# Designing a minibinder against a Spirurina GPN-loop GTPase

The target is a GPN-loop GTPase from Spirurina, possibly just one domain of it. Its site combines a largely nonpolar helical face, flanked by charged residues, with the chain's N-terminal stretch.

Target sequence: MVVVRPPSKLQESIYSYVKYLDEIIGFFVVEDHIMQTESSLVTAAYKDQLWEMALHQVTTTMNSHFGGCLDVEMMLKMKKVILLFALTMKSYGFGIGSLYTLLQNFRDQYNEILMREYCAQFERDLENDNYTPITANDEKEFKAVVTQFPFYKRGMDQVIH

The starting binder, 63 residues long: MSSPFSVFSVEFVKFRAKRLLKIAKTEEGKELFRSLLKTLEENPSDESIRYAIRKSYEYVKSQ

Predicted starting complex, target first:
């Protein structure tokens, strides 16, 4: 059983995911209100069961749609959206442990993509910086250039050799 | 193709509106949910279902 229909993966807009999560918030705010007003109509056990099902759908959808995403900007936007969703549901008293796990995974994925892009950019900049003609002394000239960078480490010096 | 079952079924949304009617404290709230139920019974559609869901949320948020 599905609490709210997740967006199609063919959707290219973050707004469909925001709408999906907003509809889930609205659904559970109403259920919580009914429970708080008349607990015989919505029990805590019923509400908790529905919430666990919604959490499973949300985490499954997000992992499926973004688990292999290489778009740093999209990953950052989705992390912010999921965080806002988690904090909103926490404020209504819902358990958010699996959302924290999802956010950690998204953060780790985002950082890995960013690091790989930095490394690739740096390598391309070195290749395109053709100040010096190629000579038999390329190793010595490379060391002189690399040591001018403020973040150069001596360990990289040894690897290049 | 239709994905997993949705809580947006006409039957579920009508059931929720009946519960909200039962707990509404103002005549304005009761009239809202009577109107939503009438629409859902006479003209069930994706639009009327989503409208009922949105109005139910707005009502609850205003309480």
């Amino acid at each position: 059983m599905v609490v709210v229909r997740p967006p199609s993966k063919l959707q290219e807009s973050i707004y469909s995911y925001v709408k999906y999560l907003d509809e889930i918030i609205g659904f559970f705010v109403v259920e919580d209100h009914i429970m708080q007003t008349e607990s015989s109509l919505v029990t805590a056990a019923y509400k908790d069961q529905l919430w666990e099902m919604a959490l499973h759908q949300v985490t499954t959808t997000m992992n499926s749609h973004f688990g292999g995403c290489l778009d740093v900007e999209m990953m950052l936007k989705m992390k912010k959206v999921i965080l806002l969703f988690a904090l909103t549901m926490k404020s209504y008293g819902f358990g958010i442990g699996s959302l924290y796990t999802l956010l950690q995974n998204f953060r780790d994925q985002y950082n890995e993509i960013l690091m790989r892009e930095y490394c690739a950019q740096f390598e391309r900049d070195l290749e395109n910086d053709n100040y010096t003609p190629i000579t038999a002394n390329d190793e010595k000239e490379f060391k002189a250039v690399v040591t001018q960078f403020p973040f150069y480490k001596r360990g990289m010096d040894q690897v290049i050799h | 193709m239709s994905s997993p079952f949705s809580v947006f079924s006409v039957e579920f949304v009508k059931f929720r509106a009946k519960r909200l009617l039962k707990i509404a404290k103002t005549e304005e709230g009761k009239e809202l949910f009577r109107s939503l139920l009438k629409t859902l019974e006479e003209n069930p559609s994706d639009e009327s279902i989503r409208y009922a869901i949105r109005k139910s949320y707005e009502y609850v948020k205003s309480q």

All structures and binding effects here are predictions, and none were measured. Each variant changes the running best, which is initially the starting binder. Residues belong to the binder unless identified as the target's.

1. What does R16K + I23V do in helix 1? Predicted binding is weaker, and no reliable pose emerges. Arg16 had hydrogen-bonded to the backbone of target Phe27 and paired with target Glu31, while Ile23 lay against target Ile34 and Thr37. Both replacements keep their chemical class but may lack the reach.

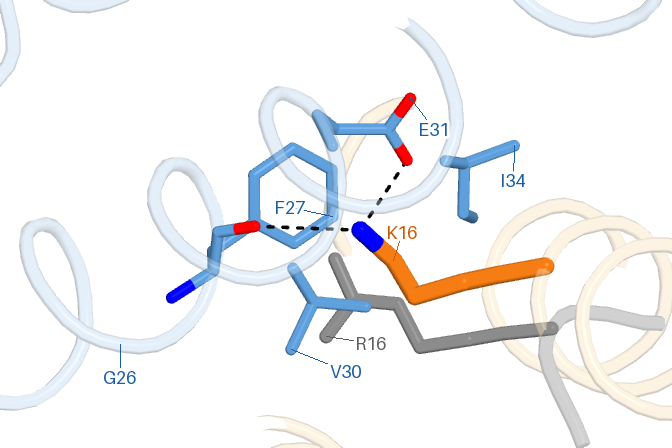
R16K near target Phe27 and Glu31, with old side chains gray, new ones orange and target residues blue throughout the close-ups. In every panel, a dashed line is a polar contact in that particular model; the text follows the consensus of the predictions, so the two can differ.

2. How does F8Y + R16I + V60Y fare? It is a far poorer predicted binder, with an uncertain placement. Isoleucine cannot make Arg16's polar bonds, and the tyrosines enlarge Phe8, beside target Val4, and Val60, beside target Val30 and His33. Any of these could be responsible.

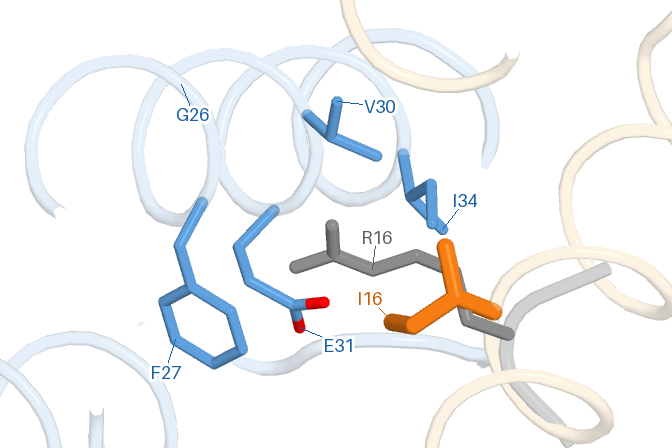
R16I, overlaid on the earlier pose, near target Phe27 and Glu31.

3. What follows from V7I + R16Y + I23A? The combination is expected to reduce affinity sharply, and its docking is unresolved. Val7 had touched target Phe27. Its extra carbon seems a smaller disturbance than a bulky ring at 16 or stripping away Ile23's nonpolar surface.

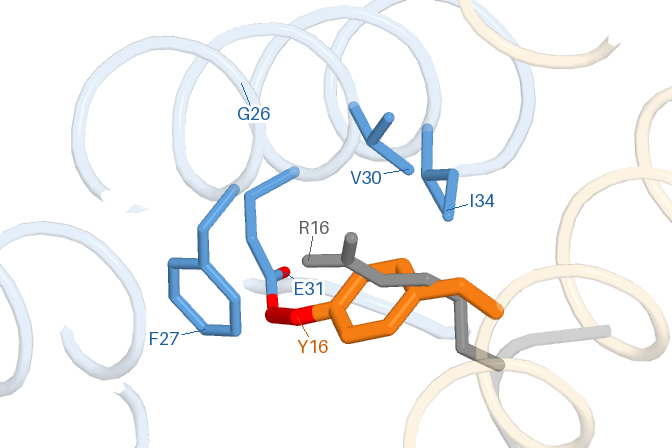
R16Y near target Phe27, Val30 and Glu31.

4. What about S56M alone, in helix 3? It is predicted to diminish binding, leaving no dependable pose. Ser56 only grazed target Val30, so there may be too little room for methionine.

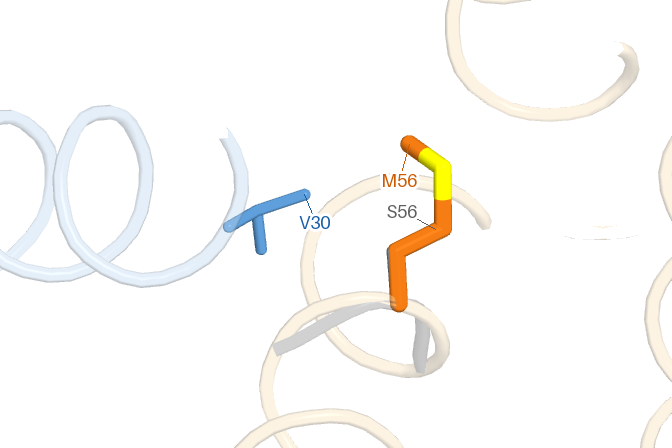
S56M, overlaid on the earlier pose, near target Val30.

5. How does P4V + R19H compare? Predicted binding is much weaker, and the binder cannot be placed reliably. Pro4 merely brushed target Val2, but Arg19 paired with target Glu31 and bonded to the backbone of target Leu41. Short, mostly neutral histidine probably cannot span these partners.

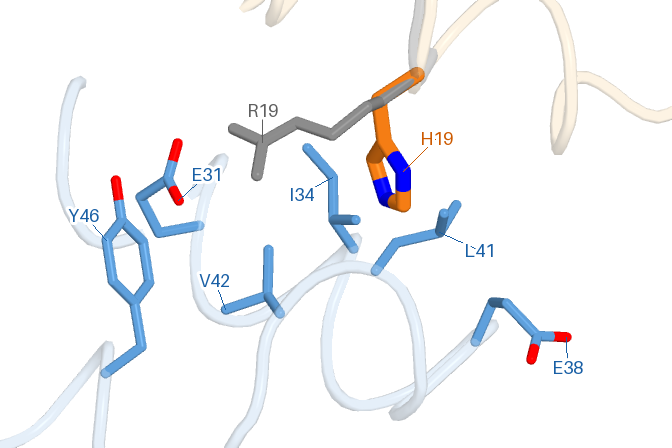
R19H, overlaid on the earlier pose, near target Glu31 and Leu41.

6. What does F12L + Y57A bring? It is predicted to boost binding greatly and becomes the running best. Leu12 keeps Phe12's contact with target Phe27 and adds target Leu50. Ala57 retains target Gly26 but gives up Val29. Arg19 now meets target Tyr46, and Ile53 meets target Phe27. Removing the rings may let the helices seat better, though neither change is tested alone.

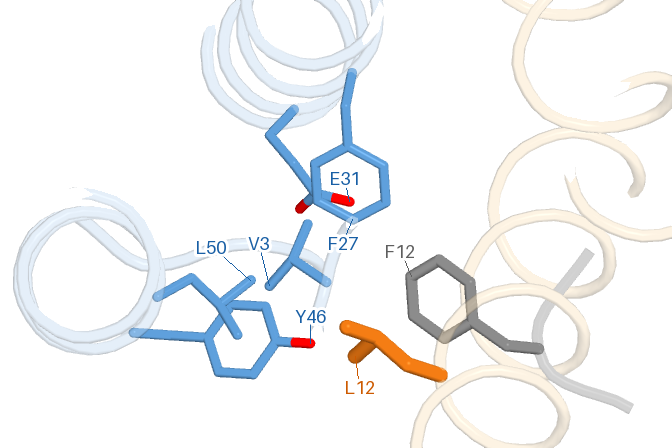
F12L near target Phe27 and Leu50.

7. Where does R16V + R50W + V60S lead? It gives a far poorer predicted binder with no trustworthy pose. The arginines had formed salt bridges to target Glu31 and Glu23, which valine and tryptophan cannot replace. Serine also offers less nonpolar surface to target Val30.

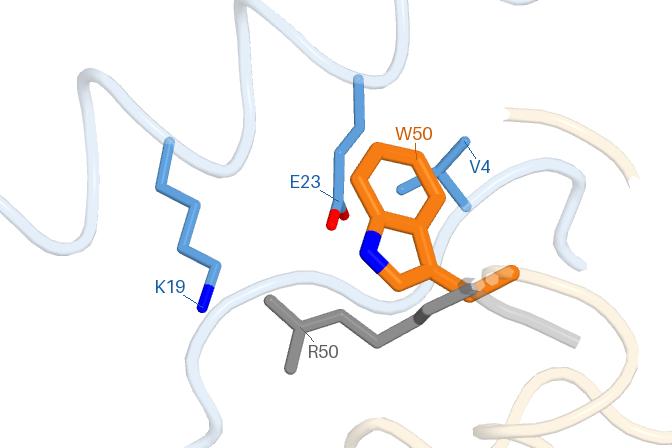
R50W, overlaid on the earlier pose, near target Lys19 and Glu23.

8. What is the effect of S2K + D46E + K61R? It is expected to enhance affinity, and all three changes carry forward. Positions 2 and 61 make no lasting target contact. Asp46 had paired with target Arg5, whereas the longer Glu46 rests on target Val4. Phe8 gains a backbone hydrogen bond to that valine and Ile49 meets target Val3, although Arg19 leaves target Tyr46. A better hold on the target's N-terminus may explain the gain.

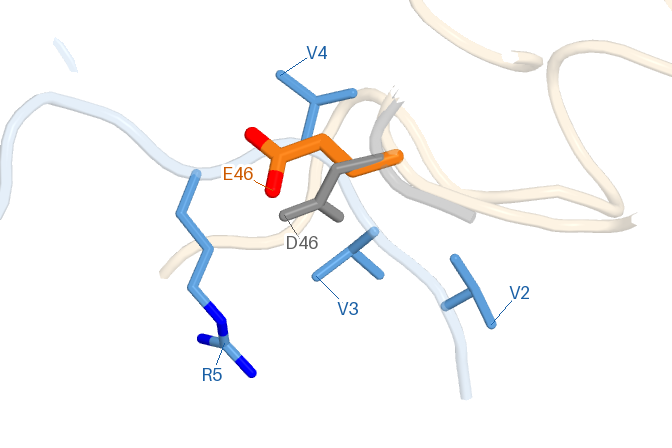
D46E near target Val4 and Arg5.

9. How does F8Y + S56E + V60S perform? Predicted binding is far weaker, with no settled arrangement. Phe8 had nestled among target Val4, Ile24 and Phe27, while Ser56 and Val60 bordered target Val30. Each change adds polarity beside nonpolar surface, a plausible cost.

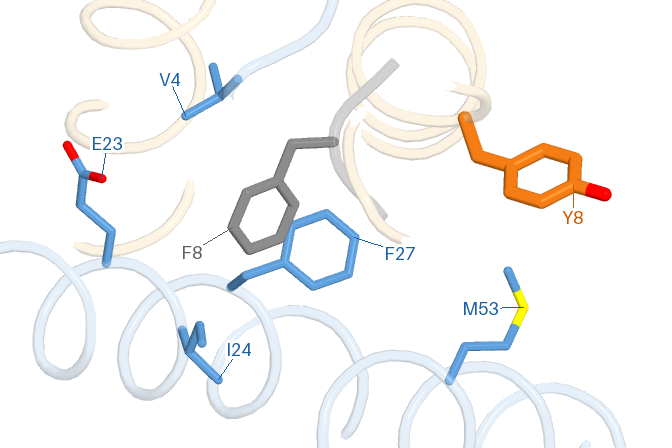
F8Y, overlaid on the earlier pose, near target Val4, Ile24 and Phe27.

10. What does R16Q do by itself? It yields a better predicted binder, the new running best. Gln16 keeps the bond to target Phe27's backbone and replaces the salt bridge to target Glu31 with a hydrogen bond. It leaves target Ile34, while Ile53 gains target Glu23. Charge is evidently dispensable here, and well-placed hydrogen bonds may matter more.

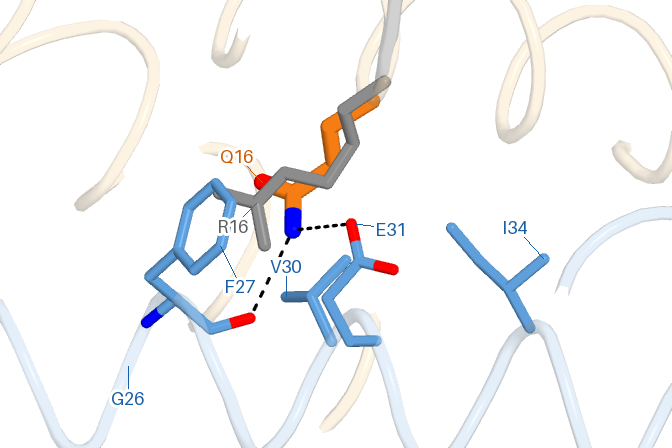
R16Q near target Phe27, Val30 and Glu31.

11. What comes of F8V + A57V? Predicted binding is essentially unchanged, so the running best stays. Val8 trades target Ile24 and Phe28 for Phe27, and both touches and backbone-bonds to target Val4. Val57 sits on target Gly26, as alanine did. Both positions seem to tolerate valine, unless opposing effects cancel.

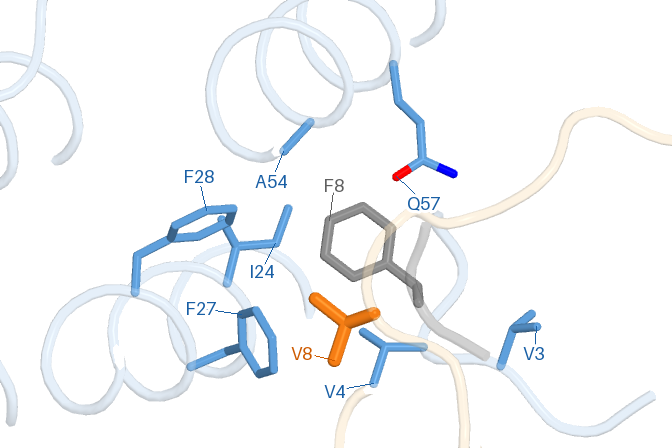
F8V near target Val4, Ile24 and Phe27.

12. How does R19F + I49L + R50K turn out? It is predicted to diminish binding severely, and no convincing pose is found. Phenylalanine cannot reproduce Arg19's salt bridge to target Glu31. The subtler changes may also disturb Ile49's fit against target Val3 and Arg50's pairing with target Glu23.

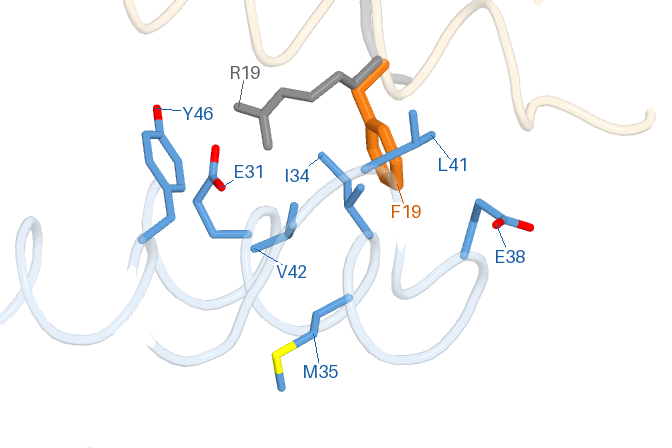
R19F, overlaid on the earlier pose, near target Glu31, Ile34 and Leu41.

13. What happens with A52V + E58K? Predicted binding is stronger, and this becomes the running best. Neither position steadily touches the target, before or after, so their contacts do not explain the gain. The pose shifts: Ser9 hydrogen-bonds to target Val3's backbone and Val13 meets target Phe27, while Phe8 leaves target Val4 and Ile24, and Ile49 loosens from target Val3.

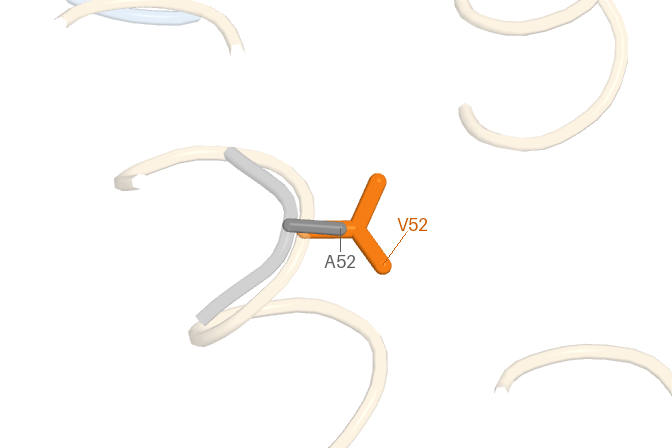
A52V, with no target residue close enough to draw.

14. What does E46S + R50N produce? It is expected to reduce affinity. Glu46, by now paired with target Arg5, becomes a serine with no steady contact. Asn50 offers target Glu23 a hydrogen bond in place of a salt bridge. The binder shifts, and Ser9 loses its bond to target Val3. Losing the charge pairs probably outweighs any relief from Arg50's repulsion by target Lys19.

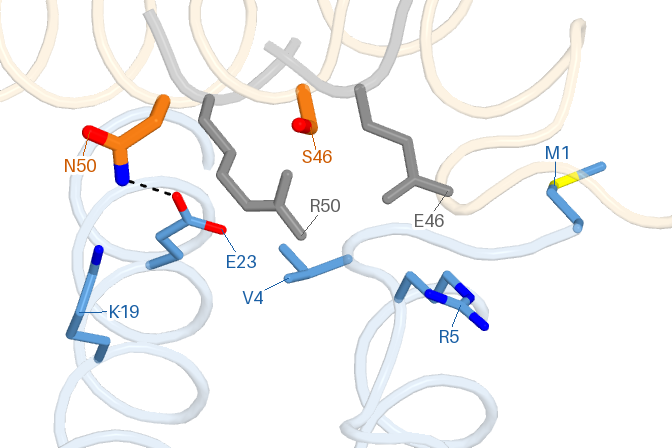
R50N and E46S near target Arg5, Lys19 and Glu23.

15. How does F8L + R19A + E46L measure up? It is a poorer predicted binder. Leu8 exchanges target Met53 for Val4, Ile24 and Phe27. Ala19 still touches target Ile34 and Leu41 but loses the backbone bond to the latter, and Leu46 abandons target Arg5 for Val4. Gln16's bond to target Glu31 also disappears. Nonpolar contact apparently fails to repay these polar losses.

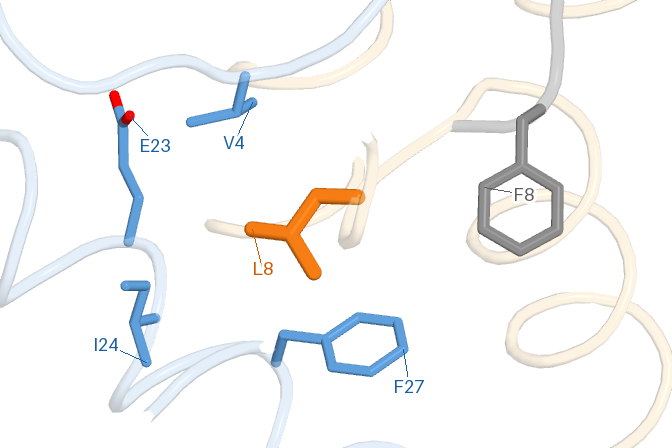
F8L, with the old binder overlaid on the new pose, near target Val4, Ile24 and Phe27.

16. What results from S9L + I23D? Predicted binding is much weaker, and the pose is indeterminate. Leucine lacks Ser9's hydroxyl for bonding to target Val3, and aspartate brings a charge to where Ile23 covered target Ile34 and Thr37. Either could be costly.

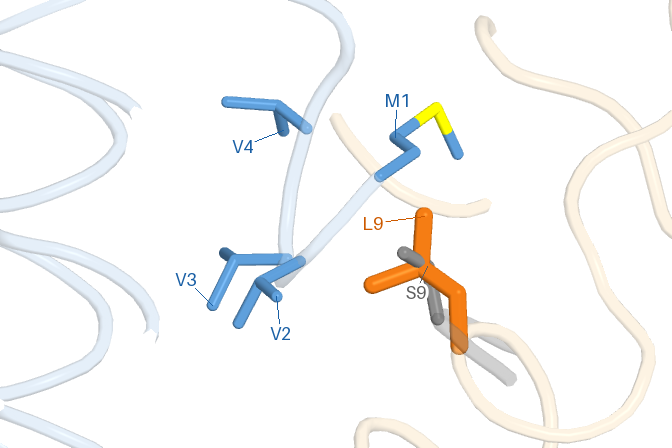
S9L, overlaid on the earlier pose, near target Val2, Val3 and Val4.

17. What does L12Y + I49W do? It is expected to reduce affinity greatly. Tyr12 adds target Phe27 and Tyr46 to Leu12's contact with target Leu50, and Trp49 presses on target Val3, which Ile49 only skimmed. However, Ser9 loses target Val3 and Val13 loses target Phe27. The large rings may push their neighbors off the surface.

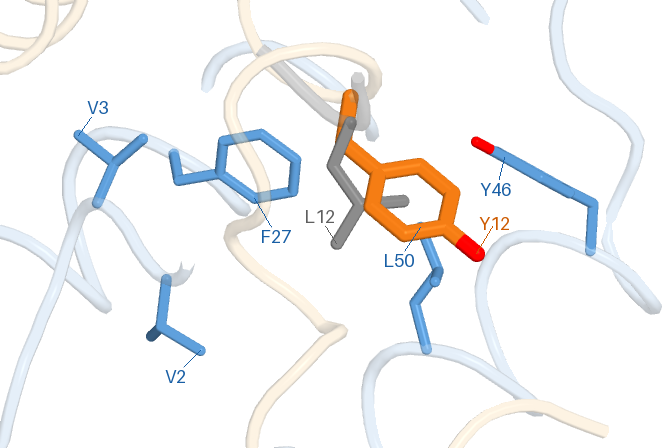
L12Y near target Phe27, Tyr46 and Leu50.

The best design overall is variant 13, a far better predicted binder than the start, with a confidently modelled interface. It carries S2K + F12L + R16Q + D46E + A52V + Y57A + E58K + K61R.

Final sequence: MKSPFSVFSVELVKFQAKRLLKIAKTEEGKELFRSLLKTLEENPSEESIRYVIRKSAKYVRSQ

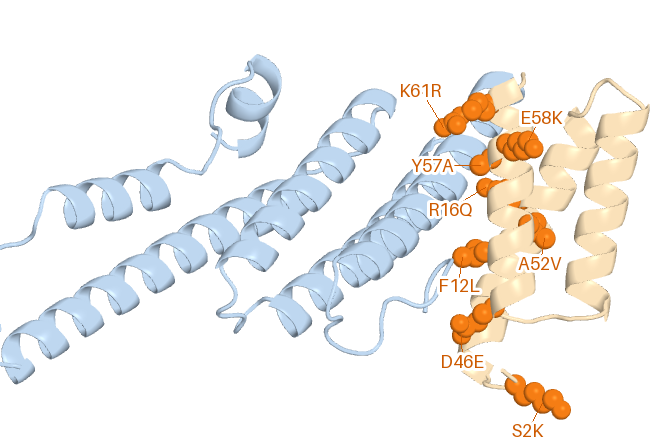
The final complex, with the target pale blue, the binder pale orange and side chains that differ from the start as orange spheres.

The predictions favor moderately sized nonpolar side chains along the target's helical face: Leu12 on target Leu50, Val13 and Ile53 on target Phe27, Leu20 and Ile23 on target Ile34, and Val60 on target Val30 and His33. Small residues suit positions 56 and 57, near target Val30 and Gly26.

They also favor specific polar partners: Gln16 for target Glu31 and the Phe27 backbone, Arg19 for the target's Leu41 backbone, Ser9 for its Val3 backbone, Glu46 for its Arg5, and Arg50 and Arg54 for its Glu23.

They disfavor aromatic rings at 12 and 57, long side chains at 56, smaller or polar replacements at 23 and 60, and removing those polar partners. Most of these preferences are inferred from combined changes, since only R16Q and S56M are tested alone.